# Redesigning an antibody against a zinc ribbon protein

The target is a zinc ribbon domain-containing protein from Arcanobacterium phocae, possibly a single domain of it: MPTINTGCFTARITCAGCGKHYQRKSRIKAGNKIRFWRCWSACKGQGNPCHAPNLRETMLENLITNLLELETFEPQAVMAQVETIEVHPDHLDVHLARKETLKVCLDEKGELL

The starting antibody Fv pairs heavy and light variable domains: VH: EVQLVESGGGLIQPGGSLRLSCAASGFTFSSRYMSWVRQAPGKGLEWVSVISNSGSTYYADSVKGRFTISRDNSKNTLYLQMSSLRAEDTAVYYCARSGDLGFSYWGQGTMVTVSS VL: DIQMTQSPFTLSASVGDRVTITCRASQSIGNYLNWYQQKPGKAPKLLIYAASYLRSGVPSRFSGSESGTDFTLTISSLQPEDFATYYCQQDYSSTYTFGQGTKVEIK

Folding the sequences together gives this model.
Amino acid sequence: MPTINTGCFTARITCAGCGKHYQRKSRIKAGNKIRFWRCWSACKGQGNPCHAPNLRETMLENLITNLLELETFEPQAVMAQVETIEVHPDHLDVHLARKETLKVCLDEKGELL
Amino acid sequence: EVQLVESGGGLIQPGGSLRLSCAASGFTFSSRYMSWVRQAPGKGLEWVSVISNSGSTYYADSVKGRFTISRDNSKNTLYLQMSSLRAEDTAVYYCARSGDLGFSYWGQGTMVTVSS
Amino acid sequence: DIQMTQSPFTLSASVGDRVTITCRASQSIGNYLNWYQQKPGKAPKLLIYAASYLRSGVPSRFSGSESGTDFTLTISSLQPEDFATYYCQQDYSSTYTFGQGTKVEIK
Repeated sequence: MPTINTGCFTARITCAGCGKHYQRKSRIKAGNKIRFWRCWSACKGQGNPCHAPNLRETMLENLITNLLELETFEPQAVMAQVETIEVHPDHLDVHLARKETLKVCLDEKGELL
Repeated sequence: EVQLVESGGGLIQPGGSLRLSCAASGFTFSSRYMSWVRQAPGKGLEWVSVISNSGSTYYADSVKGRFTISRDNSKNTLYLQMSSLRAEDTAVYYCARSGDLGFSYWGQGTMVTVSS
Repeated sequence: DIQMTQSPFTLSASVGDRVTITCRASQSIGNYLNWYQQKPGKAPKLLIYAASYLRSGVPSRFSGSESGTDFTLTISSLQPEDFATYYCQQDYSSTYTFGQGTKVEIK
């Protein structure tokens, strides 16, 4: 089983359906390593009972950079300013560390609308 | 693009009342903290009031009891109801999107003049 | 209320100068300090939040730092468009406060 880089999003992405943390996954597609996050229940071979979308890591990075109003992605900013990202079938609730919760709508494939 | 447009400013006599509006677009208004910030002519910035995404409100001591911040999320509009106005309330009033990341977007302001 | 004291009140500088503006909080506020730029007749513009995070679109010559209750905005090489008034602002409490401002003028 390959070593997974659990980075700045580790334990910060939570499924609204089962309450468990999303797991970081990688796969090789056309010679390129593709990183994504997947609901714990889906990773354990339980189907997808939460109807939880997979989330591409680059999508998360770009989204958070935009929400934190930064020019480029900064992992330290996630760790300092993002408490949790709660994943619903059609949106994310991004709980900032201080008080705000930002709602971000997704399509059925887990991409930004 | 994010836009904030204030309206409702004008000339009013001391003791009068005035309601400011701020029309918001380009973002999910209901998820954001919103503030009013004012600036008297030739002076610095003074925060006036904030309303959270859940409707909690906070006020500067200088306006507490006289000003009421409110929002209508169905109209993407922020309000400031001002009453018992005083000469020292004379200022440009800015609507600002506020929250964890500072006051990231501002309107261009509306002028309120309180004078006999 | 948390008081924010800026210094200097006015600063004269030439294009190319390194400019430093200081803001002192009356109590510990963590990194909950923001910096704004305002030009005459315009709304303020957020430059830096959380003491040191440069907002998207702000030139990299701007930087922020903190030491205890002292916060510093630095412009590494002043440009013509940087002549403006600068404000610090705390958002540690629910009742925000601004510093008095620092006007940066042409020498």

The site has two main stretches. One runs from helical Leu67 and Leu68 into a loop carrying Glu69, Leu70 and Glu71, with Gln81 nearby. The other runs from Leu96 through a positively charged loop (Arg98, Lys99) into the strand from Glu100 to Lys103.

Numbering is sequential along each chain. Residues marked heavy or light are the antibody's, and all others are the target's. Every structure and outcome here comes from computational prediction, with nothing measured in a laboratory. Each trial modifies the current lead, initially the starting design.

## Trial 1

Heavy R97Y + light L54I is predicted to bind far more weakly. Heavy Arg97, in CDR-H3, forms a salt bridge with Glu69 that neutral tyrosine cannot reproduce. Light Leu54 only grazes the target, making the lost charge the likelier cause. The variant has no reliable pose, so its new contacts are unknown.

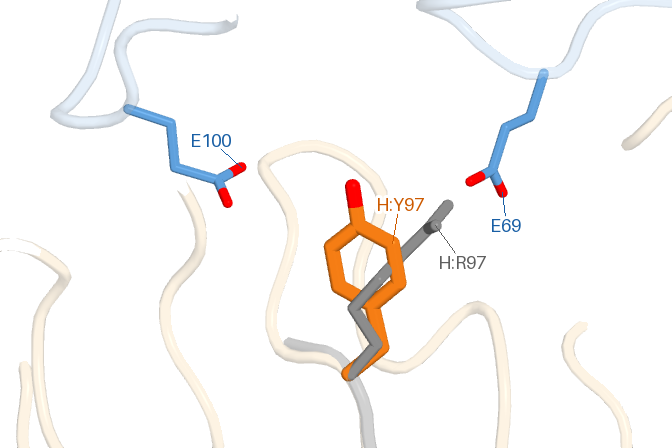
Heavy R97Y near Glu69 and Glu100, overlaid on the lead's pose, with the old side chain gray, the new one orange and target residues blue. Throughout, dashed lines are the polar contacts of just the one model drawn; some don't hold up in repeat predictions, and the text doesn't count them.

## Trial 2

Heavy L101H + light L54I gives a large predicted loss and no dependable pose. Heavy Leu101 rests against Leu68 and Glu69, where polar histidine may fit poorly. Light L54I appears in both trials so far, however, and cannot be cleared.

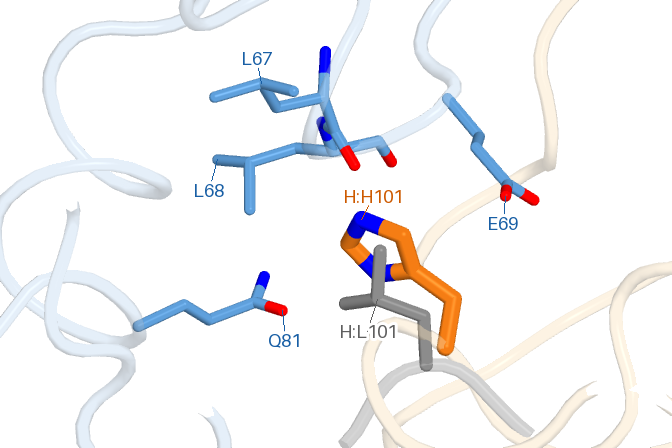
Heavy L101H near Leu68 and Glu69, overlaid on the lead's pose.

## Trial 3

Heavy R32K + Y33K with light Y32L + Y92F is expected to reduce affinity sharply. Heavy Arg32 lies against Leu102, heavy Tyr33 against Lys99 and Glu100, and light Tyr32 against Arg98; light Tyr92 is peripheral. Aromatic rings make good platforms for long charged side chains, and losing two may explain why no clear pose emerges.

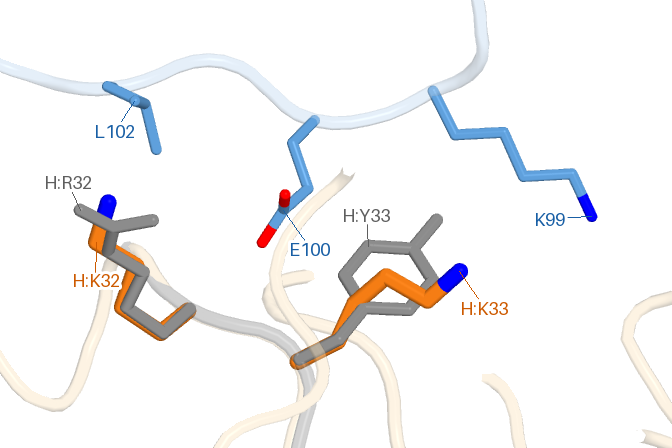
Heavy Y33K and R32K near Lys99, Glu100 and Leu102, overlaid on the lead's pose.

## Trial 4

With heavy T28Y + Y33K, predicted binding is much weaker and the pose uncertain. Heavy Thr28 has no steady contact, so suspicion falls on position 33 of CDR-H1. Lysine could retain the backbone hydrogen bond to Glu100, but it lacks tyrosine's flat packing surface.

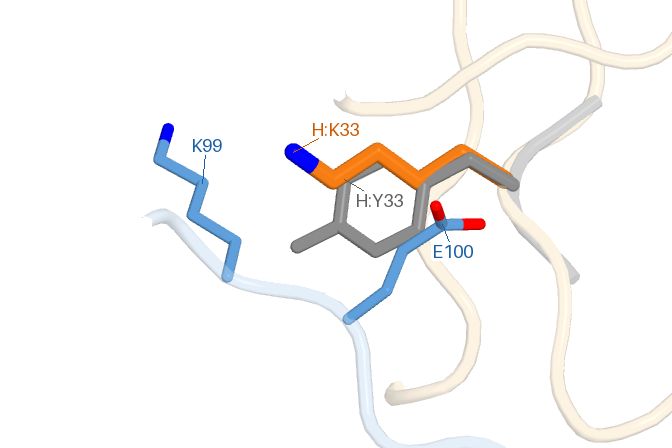
Heavy Y33K near Lys99 and Glu100, overlaid on the lead's pose.

## Trial 5

Heavy R32L + D100R is predicted to be severely damaging. Heavy Asp100 packs against Leu96 and Arg98, and its side chain hydrogen-bonds to the backbone of Arg98, Lys99 and Glu100. Arginine would remove a like-charge pairing with Glu100, but probably cannot accept those bonds. The Leu102 contact of heavy Arg32 is also at stake, and no pose is trustworthy.

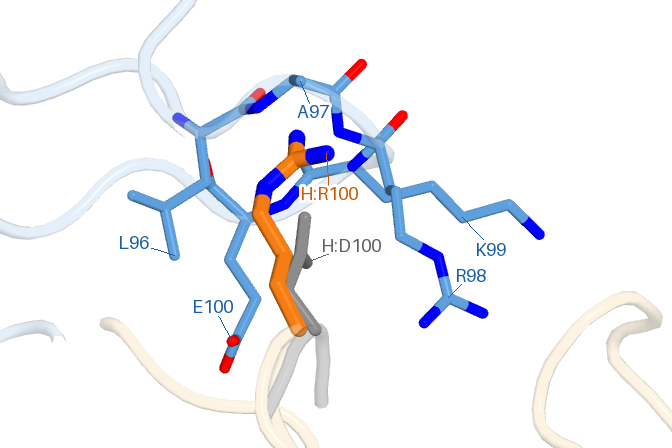
Heavy D100R beside Leu96 through Glu100, overlaid on the lead's pose.

## Trial 6

A large predicted loss follows heavy Y33E with light Y49F + D91T + Y92L. The changes remove the heavy Tyr33 ring, the light Tyr49 hydroxyl that bonds to the Leu68 backbone, and the light Asp91 charge that pairs with Arg98. Without a credible pose, their effects cannot be separated.

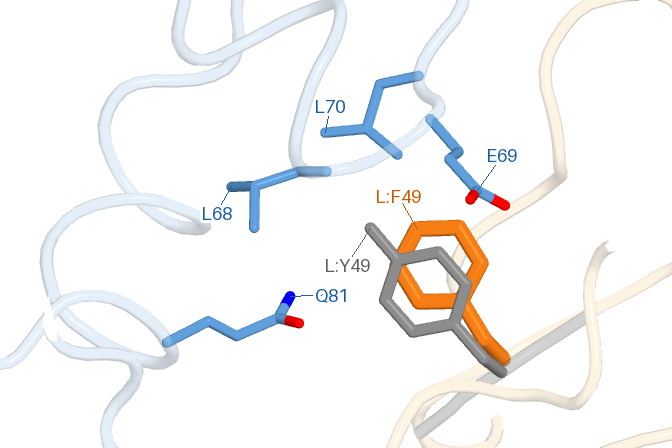
Light Y49F near Leu68, Leu70 and Gln81, overlaid on the lead's pose.

## Trial 7

Heavy Y105N with light Y32T + Y53R + S94G is expected to reduce affinity greatly, leaving the pose unresolved. Heavy Tyr105 and light Ser94 make little or no contact. More plausibly, threonine is too small to support Arg98 as light Tyr32 does, or arginine suits the nonpolar Leu70 and Ala77 less well than light Tyr53.

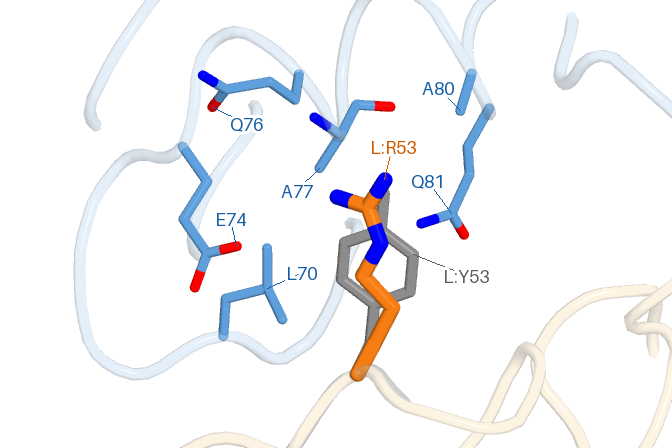
Light Y53R near Leu70 and Ala77, overlaid on the lead's pose.

## Trial 8

Predicted binding is far weaker for heavy G99Q + L101I with light Y53R + D91G, which finds no convincing pose. Glutamine adds bulk near Glu100, and isoleucine reshapes the contact with Leu68. The light changes alter packing on Leu70 and remove a salt bridge to Arg98. Any could contribute.

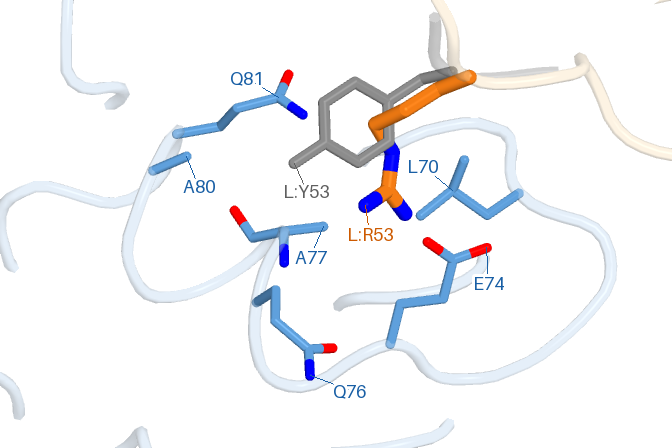
Light Y53R beside Leu70, Ala77 and Gln81, overlaid on the lead's pose.

## Trial 9

Heavy S31N with light G30R + Y53T + S94D is predicted to bind more tightly and becomes the current lead. Whereas heavy Ser31 only brushes the strand, the longer heavy Asn31 packs against Leu102 and Lys103 and hydrogen-bonds to the Lys103 backbone. Heavy Arg32 and Asn53 gain bonds to the backbones of Leu67 and Thr101, while heavy Ser104 and light Tyr49 each lose a hydrogen bond.

None of the three new light residues makes steady contact, so the light Tyr53 packing appears dispensable. Heavy S31N is the most plausible contributor, though it is not tested alone.

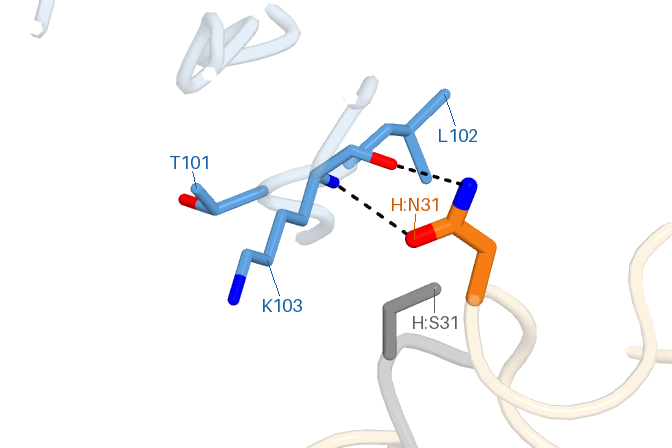
Heavy S31N beside Thr101, Leu102 and Lys103.

## Trial 10

Light A50L + D91G brings a steep predicted loss. Light Ala50 packs against Arg98, whereas leucine meets Gln81 instead. Glycine at light 91 bonds to Arg98 through its backbone, but gives up aspartate's salt bridge and Lys99 contacts. Heavy Arg32 also loses its links to Leu67 and Glu100. Gains elsewhere apparently fail to offset this looser grip.

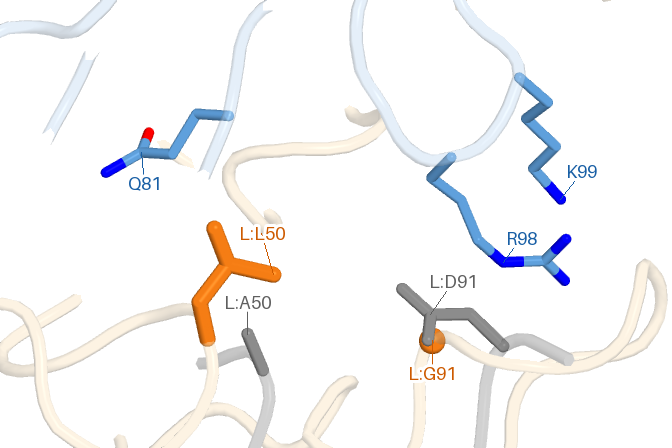
Light D91G and A50L near Gln81, Arg98 and Lys99.

## Trial 11

Heavy S98K + G99I with light Y49W + S56T is predicted to be highly damaging, and its pose is indeterminate. The two small heavy residues skim the target near Glu100, so larger ones may crowd CDR-H3. Tryptophan may also disturb the hydrogen bond and packing that framework residue light Tyr49 now makes with Gln81.

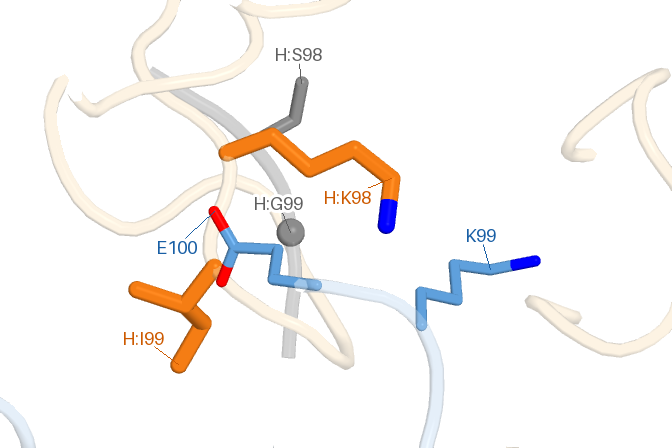
Heavy G99I and S98K near Lys99 and Glu100, overlaid on the lead's pose.

## Trial 12

Heavy Y33W + G102E + S104A with light S93A is predicted to bind much more weakly, with no settled pose. Of the four original residues, only heavy Tyr33 makes substantial contact, against Glu100. Tryptophan may fit differently, or replacing heavy Gly102 may strain the loop; the contacts do not decide.

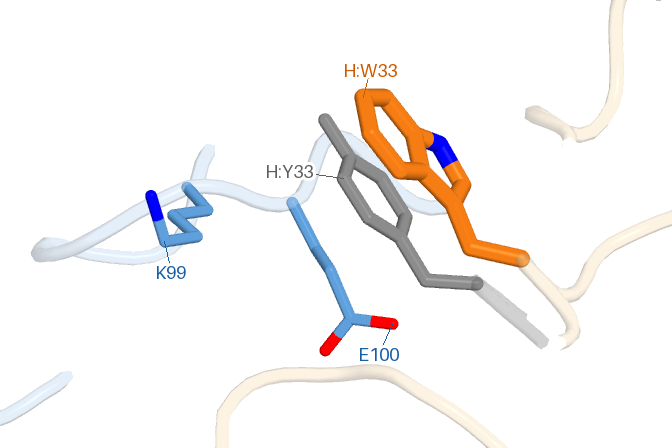
Heavy Y33W near Lys99 and Glu100, overlaid on the lead's pose.

## Trial 13

For heavy R97N + G99K with light Y32D + S56H, the predicted loss is large and the pose unreliable. Asparagine cannot form the Glu69 salt bridge, and heavy Gly99 is again enlarged. Aspartate at light 32 complements Arg98 and Lys99 in charge, but sacrifices the tyrosine that packs against both and bonds to the Arg98 backbone.

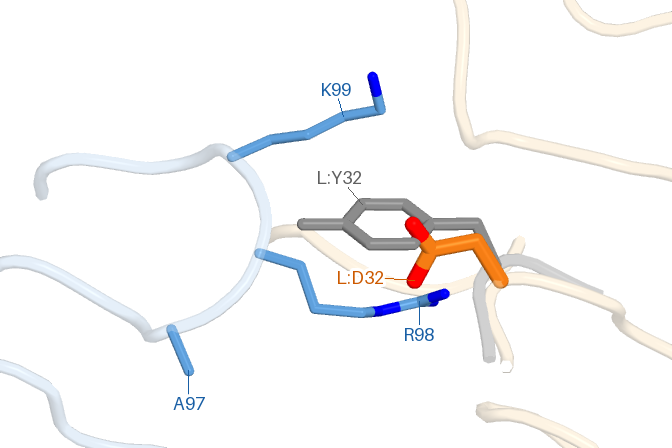
Light Y32D near Arg98 and Lys99, overlaid on the lead's pose.

## Trial 14

Heavy R97K + light N31D is expected to enhance affinity and becomes the current lead. Heavy Lys97 preserves the Glu69 salt bridge, suggesting that charge matters here more than arginine's shape. In CDR-L1, light Asp31 keeps asparagine's backbone hydrogen bond to Arg98 and adds a salt bridge. Heavy Tyr33 and Asp100 gain packing on Lys99, while light Tyr32 loses it. The added charge pair may explain the gain, but neither change is isolated.

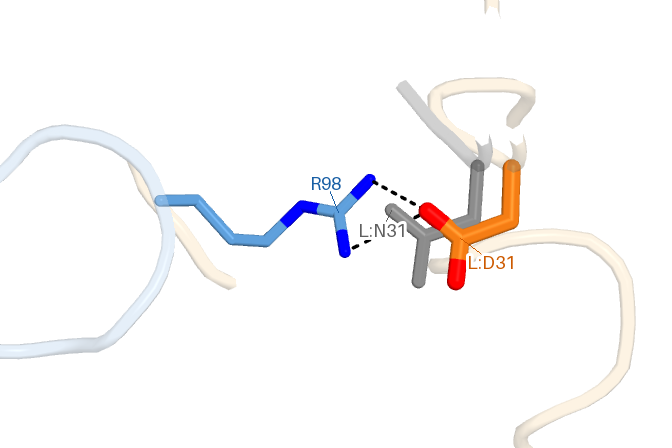
Light N31D beside Arg98.

## Trial 15

Heavy K97Y + D100W + Y105D with light Y96D is expected to reduce affinity drastically, and no firm pose is found. The Glu69 salt bridge and the heavy Asp100 carboxylate both disappear. Aspartates also replace heavy Tyr105 and light Tyr96, which pack against Glu69 and Lys99; the first risks repelling Glu69.

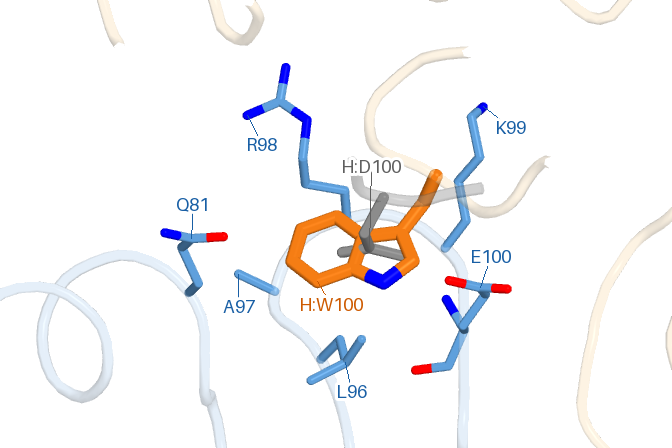
Heavy D100W beside Leu96 through Glu100, overlaid on the lead's pose.

## Trial 16

Predicted binding is far weaker with heavy D100H + light Y49N. Heavy His100 still packs against Leu96 and Arg98 and bonds to Glu100, but lacks aspartate's three side-chain bonds to the target backbone. Light Asn49 loses tyrosine's hold on Gln81, and heavy Asn31 loses its Lys103 bond. Relieving the charge conflict with Glu100 seems insufficient compensation.

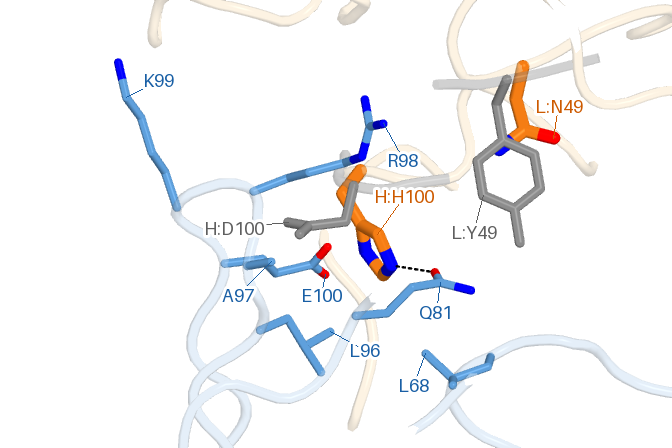
Heavy D100H and light Y49N near Gln81 and Leu96 through Glu100.

## What the target wants from a binder

The best design is the lead from trial 14, carrying heavy S31N + R97K and light G30R + N31D + Y53T + S94D. It has a confidently modelled interface and is predicted to bind far more tightly than the start.

Its sequence is: VH: EVQLVESGGGLIQPGGSLRLSCAASGFTFSNRYMSWVRQAPGKGLEWVSVISNSGSTYYADSVKGRFTISRDNSKNTLYLQMSSLRAEDTAVYYCAKSGDLGFSYWGQGTMVTVSS VL: DIQMTQSPFTLSASVGDRVTITCRASQSIRDYLNWYQQKPGKAPKLLIYAASTLRSGVPSRFSGSESGTDFTLTISSLQPEDFATYYCQQDYSDTYTFGQGTKVEIK

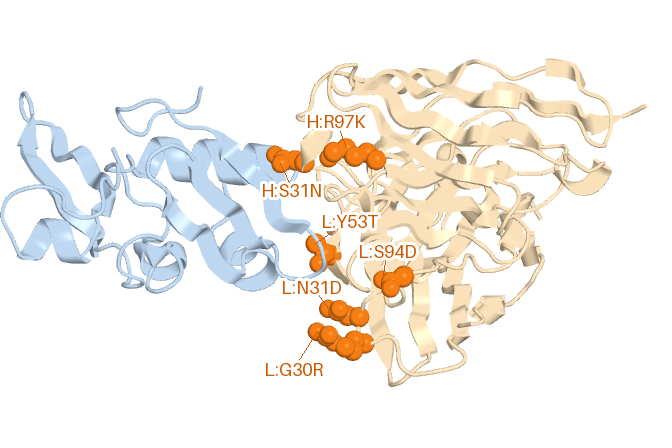
The final complex, with the target pale blue, the antibody pale orange and side chains that differ from the start as orange spheres.

The predictions favor a compact hydrogen-bond acceptor, aspartate, at heavy 100 to grip the backbone from Arg98 to Glu100. They favor a positive charge at heavy 97 for Glu69, and aspartates at light 31 and 91 beside Arg98 and Lys99. Tyrosines at heavy 33 and light 32 support the target's long charged side chains, while light Tyr49 holds Gln81 and heavy Leu101 covers Leu68. Heavy Asn31 and Arg32 extend the interface along Leu102 and Lys103.

The changes to avoid are neutralizing heavy 97, replacing heavy Asp100 or light Asp91, enlarging heavy Gly99 and trading away those three tyrosines. Because every trial combines changes, these preferences remain inferences about individual positions.